Engineer: The target is an Hsp20/alpha crystallin family protein from Thermoanaerobacteraceae.

Target sequence: MEIRQTPSPEVTGAISTGMPSWMVPPGIIPRADILDTGEQIVYLVDLAGVDPDKLVLEVSPTEIAINGPLSENFPRGTLLYAERPRGAYTRLLSLPPQADPERVSADLTNGVLVIRFAKKGRPEA

Starting binder: QDWYNIFFFNKDGKGLRIDLSYYRSLPREERRERVRRFKRYLEKNYRPKFSEENFEKMMRLLDELL

Analyst: All structures and binding outcomes here are computed predictions, not laboratory measurements.

Engineer: The first mutant of the binder carries p.Trp3Lys and p.Gly15Tyr. Trp3 lies against target Glu58, Val59, Ser60, Glu63 and Ala65, while the Gly15 backbone hydrogen-bonds to target Ala106 and Asp107. What happens?

Analyst: Predicted binding is far weaker, and no reliable bound arrangement emerges. Tyrosine may crowd the place where the binder's second strand meets the target, but the two effects cannot be separated. The starting sequence remains the working design.

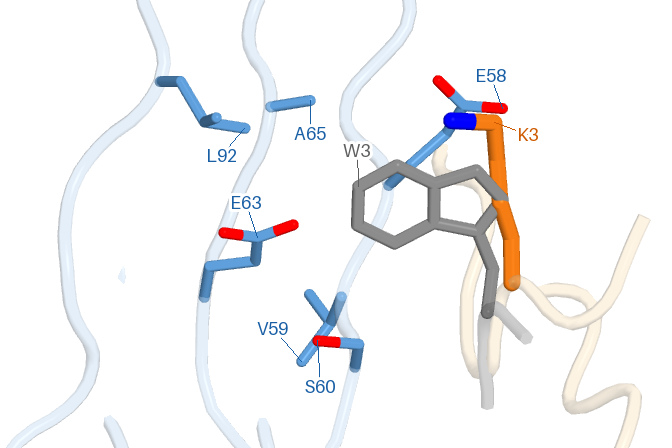
Replacement p.Trp3Lys is overlaid on the earlier pose, with the old side chain gray, the new one orange, and target residues including Glu58, Ser60 and Glu63 blue. Here and below, any dashes link polar atoms that lie close in one sampled model; the text follows the consensus of the predictions, so the two can differ.

Engineer: What about p.Phe8Asn and p.Phe9His, in the first strand? Phe8 touches target Val56, and Phe9 nestles among target Leu55, Leu57, Ala106, Asp107 and Leu113.

Analyst: Predicted affinity decreases sharply. The binder cannot be placed with confidence, so its new contacts are unknown. Polar side chains are probably poor partners for these largely hydrophobic surfaces.

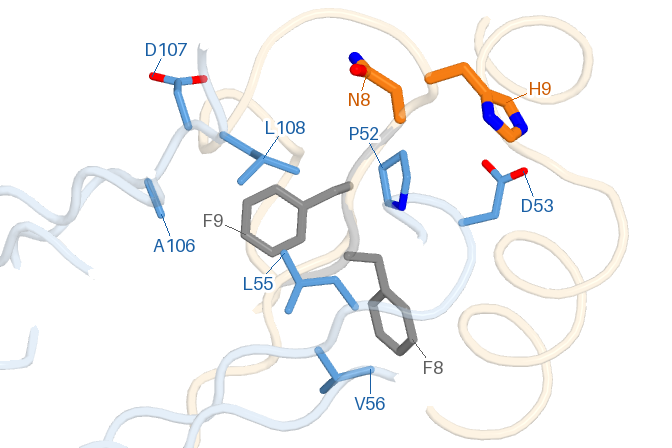
Replacements p.Phe8Asn and p.Phe9His are overlaid on the earlier pose near target Leu55, Val56 and Ala106.

Engineer: Next come p.Phe7Tyr and p.Phe9Arg. Phe7 pairs its backbone with target Leu57 and touches that residue, Val104, Ser105 and Ala106, beside the leucine-rich patch that holds binder Phe9.

Analyst: The pair is predicted to diminish binding greatly. There is no dependable pose to inspect, but burying arginine's charge among leucines is likely to be costly.

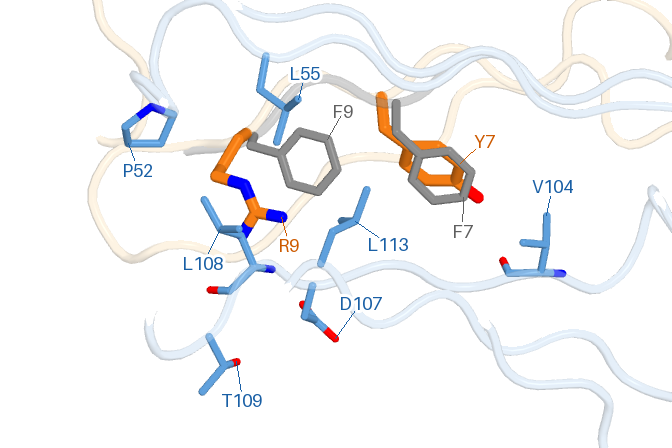
Replacements p.Phe7Tyr and p.Phe9Arg appear on the earlier pose with target Leu55, Val104 and Leu113.

Engineer: Suppose the same phenylalanines, which share target Leu57 and Ala106, undergo p.Phe7Ile and p.Phe9Trp.

Analyst: Predicted binding is again much weaker, with no trustworthy placement. Hydrophobic character alone seems insufficient. Tryptophan may be too large for the site, though either replacement could be responsible.

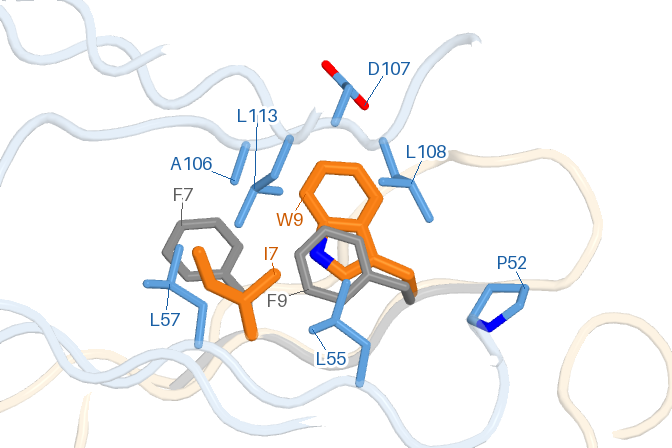
Replacements p.Phe7Ile and p.Phe9Trp appear on the earlier pose with target Leu55, Leu57 and Ala106.

Engineer: How do p.Ser21Ala and p.Phe38Arg fare? Ser21, in the first helix, only grazes target Glu102. Phe38, in the second, has no lasting target contact.

Analyst: Predicted affinity increases, and this becomes the working design. Neither new residue steadily touches the target. Elsewhere, binder Lys14 now meets target Asp107, and binder Arg17 hydrogen-bonds to the backbone of target Glu102. The benefit may be indirect, through the way the binder presents its second strand.

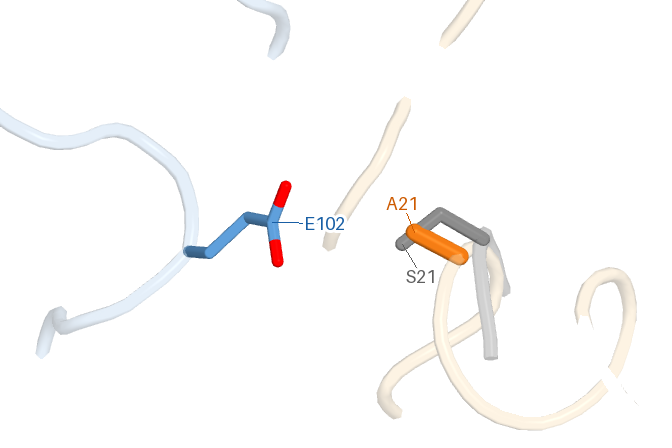
Replacement p.Ser21Ala is shown with target Glu102.

Engineer: Now take p.Gly15Leu with p.Lys49Thr. Gly15 makes its backbone bonds to target Ala106 and Asp107, while Lys49, in the second helix, has no regular partner on the target.

Analyst: The modelled interface deteriorates severely. Leu15 touches target Ala106 but loses glycine's hydrogen bonds, and Thr49 merely brushes target Asp53. Binder Phe7 and Phe9 also lose some packing. A side chain at position 15 plausibly wedges the paired strands apart.

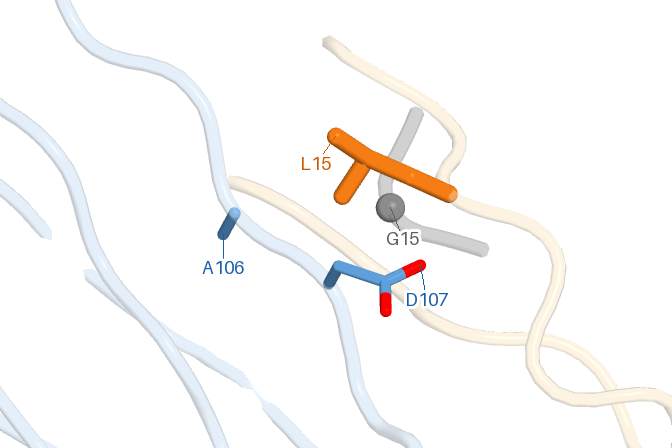
Replacement p.Gly15Leu is shown beside target Ala106 and Asp107.

Engineer: And p.Trp3Arg with p.Tyr4Ala? Trp3 covers the target surface around Glu58 and Glu63. Tyr4 pairs its backbone with target Val59 and rests against Pro61, Pro101 and Glu102.

Analyst: Predicted binding is reduced. Arg3 only skims target Val59 and Ser60, forming no salt bridge with the nearby glutamates, and Ala4 loses the backbone pairing. Binder Asp19 also comes close to the like-charged target Glu102. This end of the strand may have loosened.

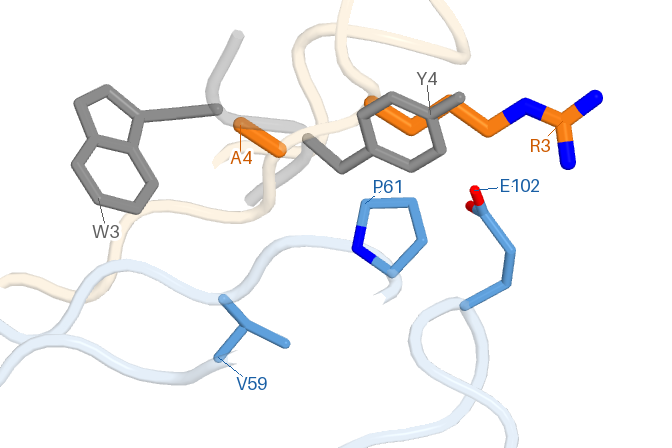
Replacements p.Trp3Arg and p.Tyr4Ala are shown near target Val59, Pro61 and Glu102, with the old binder overlaid on the new pose.

Engineer: What do the added hydroxyls of p.Phe7Tyr and p.Phe8Tyr do? In the working design, Phe7 touches target Leu57, Val59, Val104, Ser105 and Ala106, and Phe8 touches target Val56.

Analyst: Predicted affinity decreases. Tyr8 keeps its contact. Tyr7 gains a hydrogen bond to the target Val104 backbone but leaves Ser105 and Ala106, while binder Phe9, Lys14 and Gly15 all lose hold of target Asp107. Accommodating a hydroxyl at position 7 may disturb the neighbouring fit.

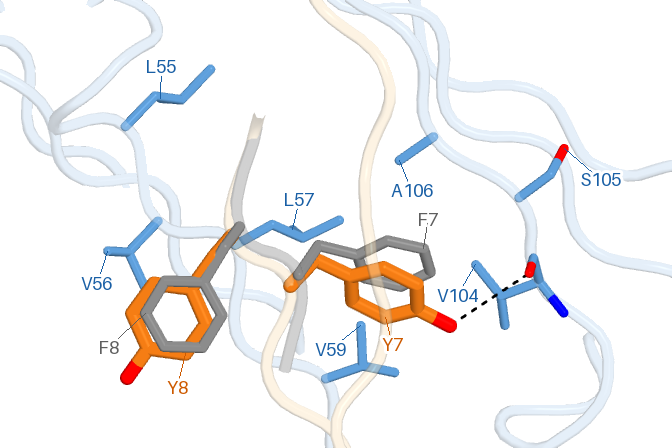
Replacements p.Phe7Tyr and p.Phe8Tyr are shown with target Val56, Leu57 and Val104.

Engineer: Another mutant combines p.Tyr4Ser and p.Phe7Ile. That changes the ring beside target Pro61 and Pro101, and the ring between target Leu57 and Val104.

Analyst: Predicted binding is stronger, and both replacements join the working design. Ser4 keeps the backbone pairing and adds hydrogen bonds to target Val59 and Glu102. Ile7 stays paired with target Leu57 and packs against it, Val104 and Ala106. Binder Asn5 gains a hydrogen bond to target Glu102, as does binder Arg17 to target Val104. Isoleucine's preference for strands may help, and its acceptance here casts suspicion on Trp9 in the earlier mutant.

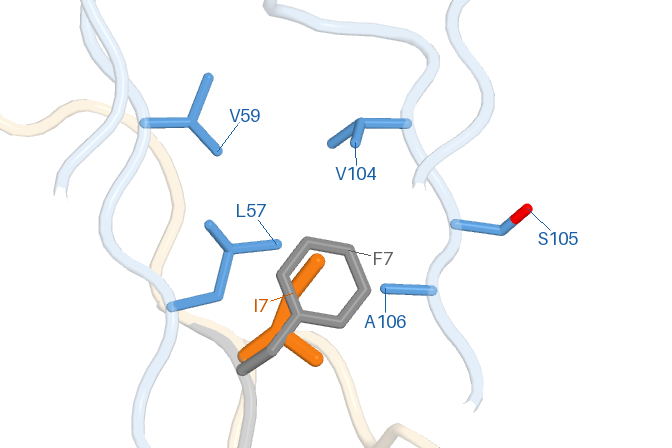
Replacement p.Phe7Ile is shown among target Leu57, Val104 and Ala106.

Engineer: What follows from p.Ile7Lys and p.Gly15Thr? Ile7 pairs with the target strand at Leu57, and Gly15 with the target strand at Ala106.

Analyst: Predicted affinity decreases steeply. The binder docks differently, with Lys7 forming a salt bridge to target Glu102 and Thr15 pairing with target Val59. Presumably the original arrangement cannot house the charge, the added bulk, or both.

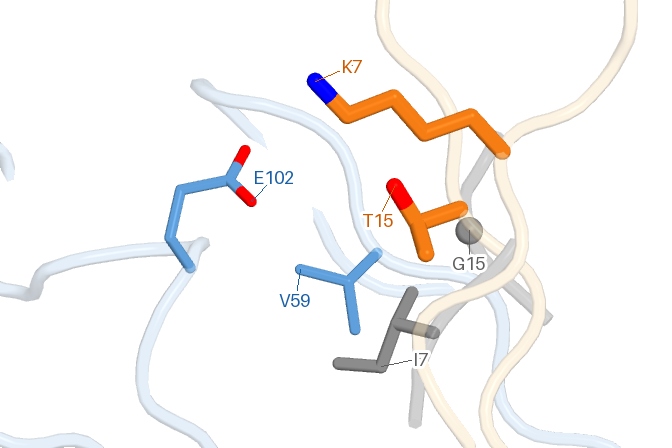
Replacements p.Ile7Lys and p.Gly15Thr are shown near target Val59 and Glu102, with the old binder overlaid on the new pose.

Engineer: Consider p.Arg17Trp and p.Asn54Tyr. Arg17, in the second strand, hydrogen-bonds to the target backbone at Glu102 and Val104. Asn54, in the third helix, does so at target Asp53.

Analyst: Predicted binding is greatly reduced, and the binder's position becomes uncertain. Bulky rings may be unable to reproduce those polar contacts, though the loss cannot be assigned to either site.

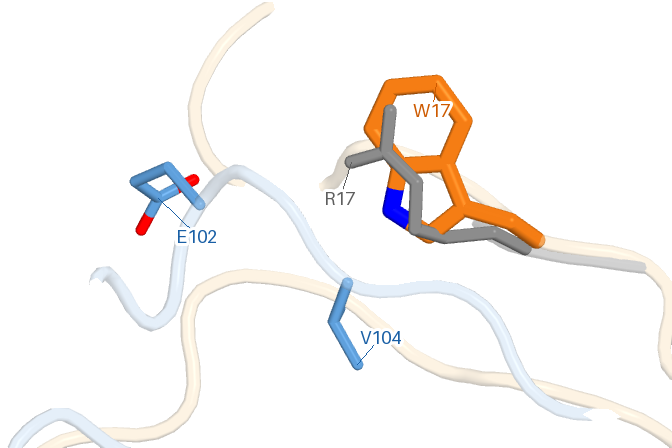
Replacement p.Arg17Trp is overlaid on the earlier pose near target Glu102 and Val104.

Engineer: How about p.Ser4Tyr with p.Asn54Gln? Ser4 bonds to target Val59 and Glu102, and Asn54 to target Asp53.

Analyst: Predicted binding is essentially unchanged, so the working design stays. Tyr4 recovers its packing on target Pro61, Pro101 and Glu102 in place of serine's extra hydrogen bonds. Gln54 bonds to the target backbone at Asp53 and Leu55. Position 4 seems to accept either chemistry, which hints, without proving, that Ile7 drove the earlier gain.

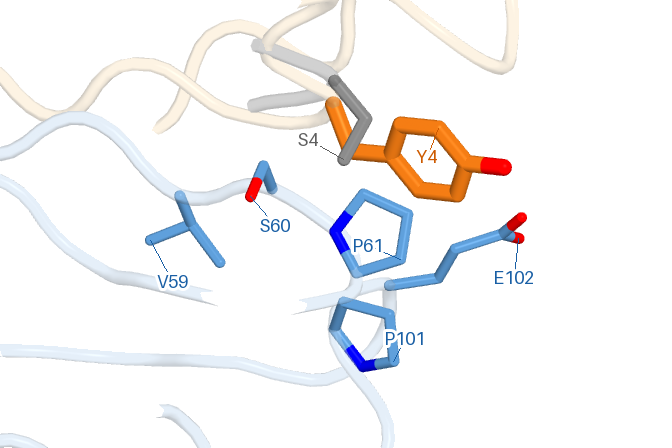
Replacement p.Ser4Tyr is shown with target Val59, Pro61, Pro101 and Glu102.

Engineer: Next are p.Ile6Tyr and p.Arg17Asn. Ile6 leans on target Glu58, while Arg17 reaches the backbone of target Glu102 and Val104.

Analyst: The modelled interface deteriorates. Tyr6 still touches target Glu58, but Asn17 loses arginine's hydrogen bonds and hardly reaches target Val104. Binder Asn5 also loses its bond to target Glu102. Asparagine is probably too short for position 17.

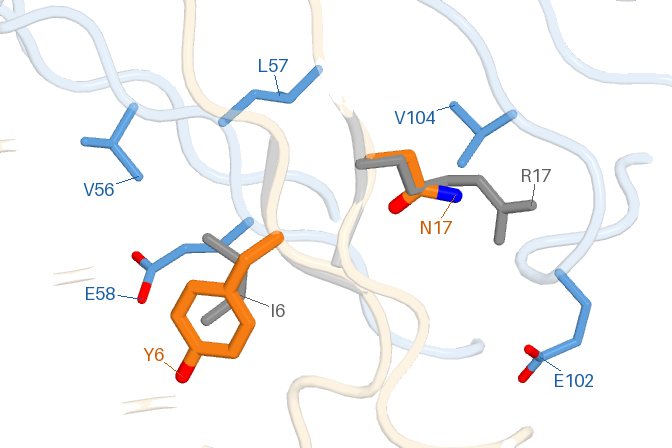
Replacements p.Ile6Tyr and p.Arg17Asn are shown with target Glu58, Glu102 and Val104.

Engineer: And p.Ile6Val with p.Ser51Thr? Ile6 has that contact with target Glu58, and Ser51, in a loop, touches target Asp53 and bonds to its backbone.

Analyst: Predicted affinity holds about level, and neither replacement is kept. Val6 and Thr51 retain the packing, although the hydrogen bond disappears. That bond may contribute little.

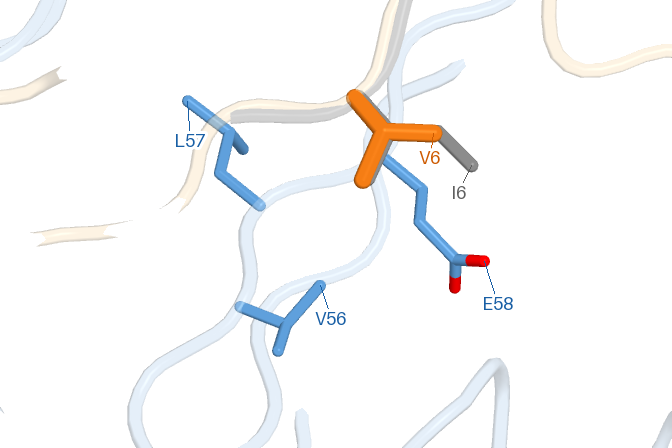
Replacement p.Ile6Val is shown beside target Val56, Leu57 and Glu58.

Engineer: What of p.Asp2Ser and p.Phe9Tyr? Asp2 lightly brushes target Ser60 and Pro61, whereas Phe9 sits against target Leu55, Leu57 and Leu113.

Analyst: This mutant is predicted to diminish binding drastically, leaving no credible pose. Given how little Asp2 touches, the likelier cause is a hydroxyl forced among the leucines. Every mutant altering Phe9 so far fares very poorly, though each carries a second replacement.

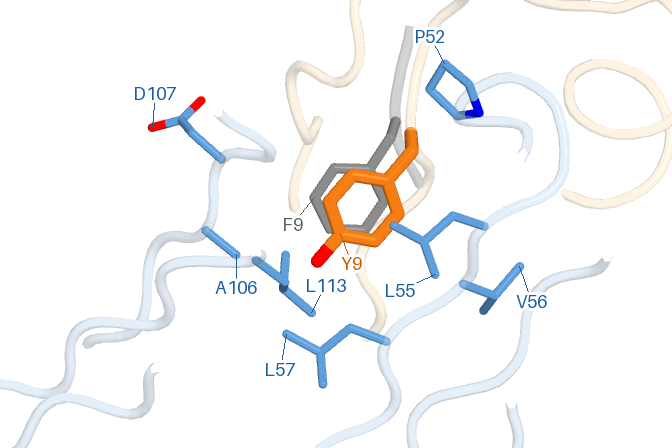
Replacement p.Phe9Tyr is overlaid on the earlier pose among target Leu55, Leu57 and Leu113.

Engineer: Take p.Trp3Ala and p.Glu53Gln. Trp3 spreads over target Glu58, Val59, Ser60, Glu63 and Ala65, and binder Glu53 forms a salt bridge with target Lys54.

Analyst: Predicted binding is about the same, and the working design stands. Ala3 and Gln53 keep only faint contacts, so both the ring's broad packing and the salt bridge appear dispensable. The earlier losses with Lys3 and Arg3 may therefore reflect their charge or their companion replacements.

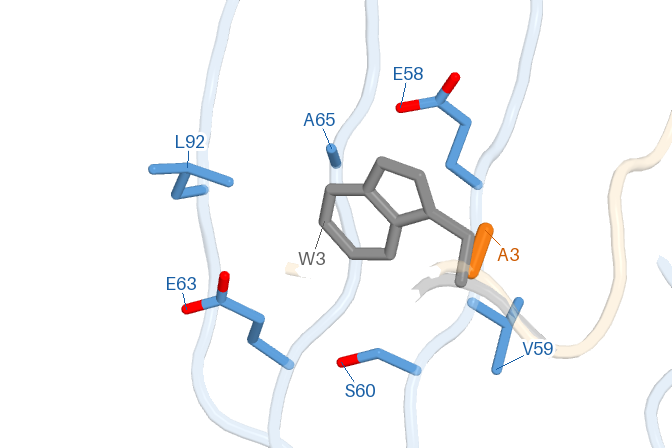
Replacement p.Trp3Ala is shown with target Glu58, Ser60, Glu63 and Ala65.

Engineer: How does p.Lys14Tyr with p.Asn54Ala turn out? Lys14 now just grazes target Ala106 and Asp107, and Asn54 touches target Asp53 and bonds to its backbone.

Analyst: Predicted binding is far weaker. The binder shifts, neither new residue holds a target contact, and binder Gly15 loses its bond to target Asp107. An amide at position 54 may steady the pose, since glutamine is tolerated while the alanine and tyrosine mutants both suffer. Tyr14 could also contribute.

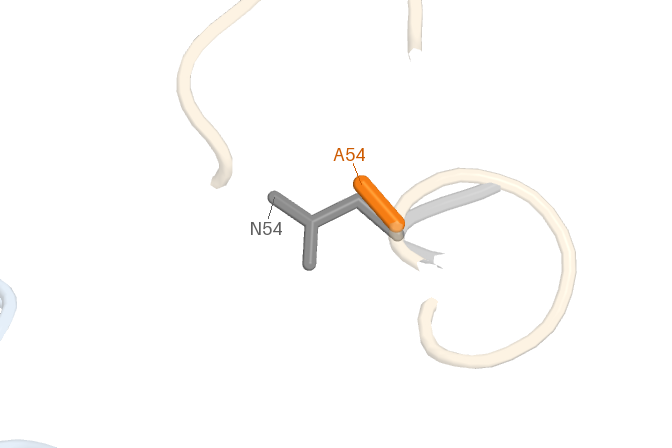
Replacement p.Asn54Ala is shown with the old binder overlaid on the new pose and no target residue near enough to draw.

Engineer: Now p.Asn5Ala and p.Leu42Ile. Asn5 pairs its backbone with target Val59, hydrogen-bonds to Pro101 and Glu102, and touches Val104. Leu42, in the second helix, has no consistent target contact.

Analyst: Together they are predicted to boost binding, and both enter the working design. Ala5 keeps only the backbone pairing. Binder Gln1 and Trp3 gain hydrogen bonds to target Glu63 and Glu58 respectively, while binder Ser4 and Arg17 lose some of theirs. These contacts do not clearly explain the gain.

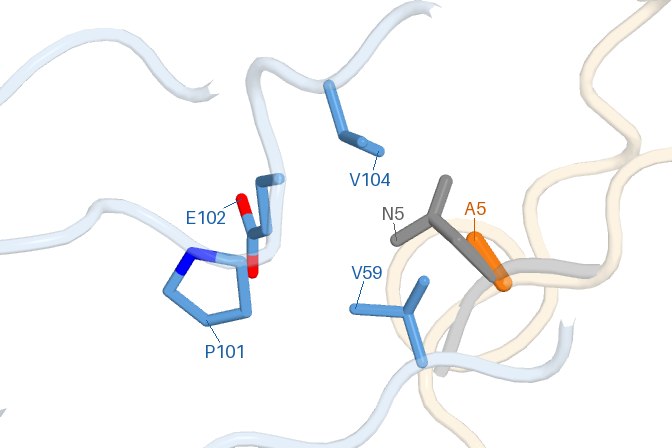
Replacement p.Asn5Ala is shown with target Val59, Pro101, Glu102 and Val104.

Engineer: What about p.Ile6Leu and p.Arg17Gln? Ile6 rests on target Glu58, and Arg17 bonds to the backbone of target Val104.

Analyst: Predicted affinity decreases. Leu6 preserves its contact, but Gln17 only skims target Glu102 and Val104, and binder Gly15 loses its bond to target Asp107. As with asparagine, a neutral amide seems to lack arginine's reach or charge.

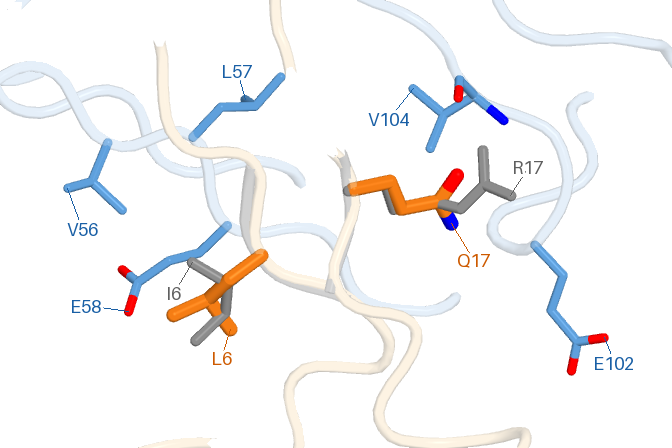
Replacements p.Ile6Leu and p.Arg17Gln are shown with target Glu58, Glu102 and Val104.

Engineer: Which design comes out best overall?

Analyst: It is the working design carrying p.Tyr4Ser, p.Asn5Ala, p.Phe7Ile, p.Ser21Ala, p.Phe38Arg and p.Leu42Ile. Its predicted binding is far stronger than the starting binder's, and its interface is modelled with confidence.

Final binder: QDWSAIIFFNKDGKGLRIDLAYYRSLPREERRERVRRRKRYIEKNYRPKFSEENFEKMMRLLDELL

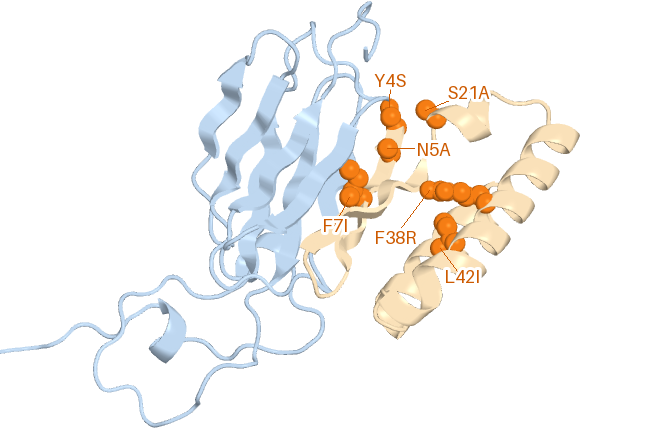
The whole final complex is shown with the target pale blue, the binder pale orange, and side chains that differ from the start as orange spheres.

Engineer: So what does this target want from a binder?

Analyst: The predictions favor backbone pairing along two target strands. Binder residues 4, 5 and 7 pair with target Val59 and Leu57, while binder Gly13 and Gly15 pair with target Leu108 and Ala106. Between those strands, they favor well-fitted nonpolar side chains: binder Ile7 against target Leu57, Val104 and Ala106, and binder Phe9 among target Leu55, Leu57 and Leu113. Alongside, binder Phe8 covers target Val56.

At the edges, the predictions favor side chains that hydrogen-bond to the target backbone, namely arginine at binder position 17 and asparagine or glutamine at 54. Binder positions 3, 4, 6, 51 and 53 allow some variation. Because replacements come in pairs, these preferences are inferences. On that basis, avoid any side chain at position 15, charge or hydroxyls at 7 and 9, other rings at 9, and trading Arg17 for a shorter amide or an aromatic residue.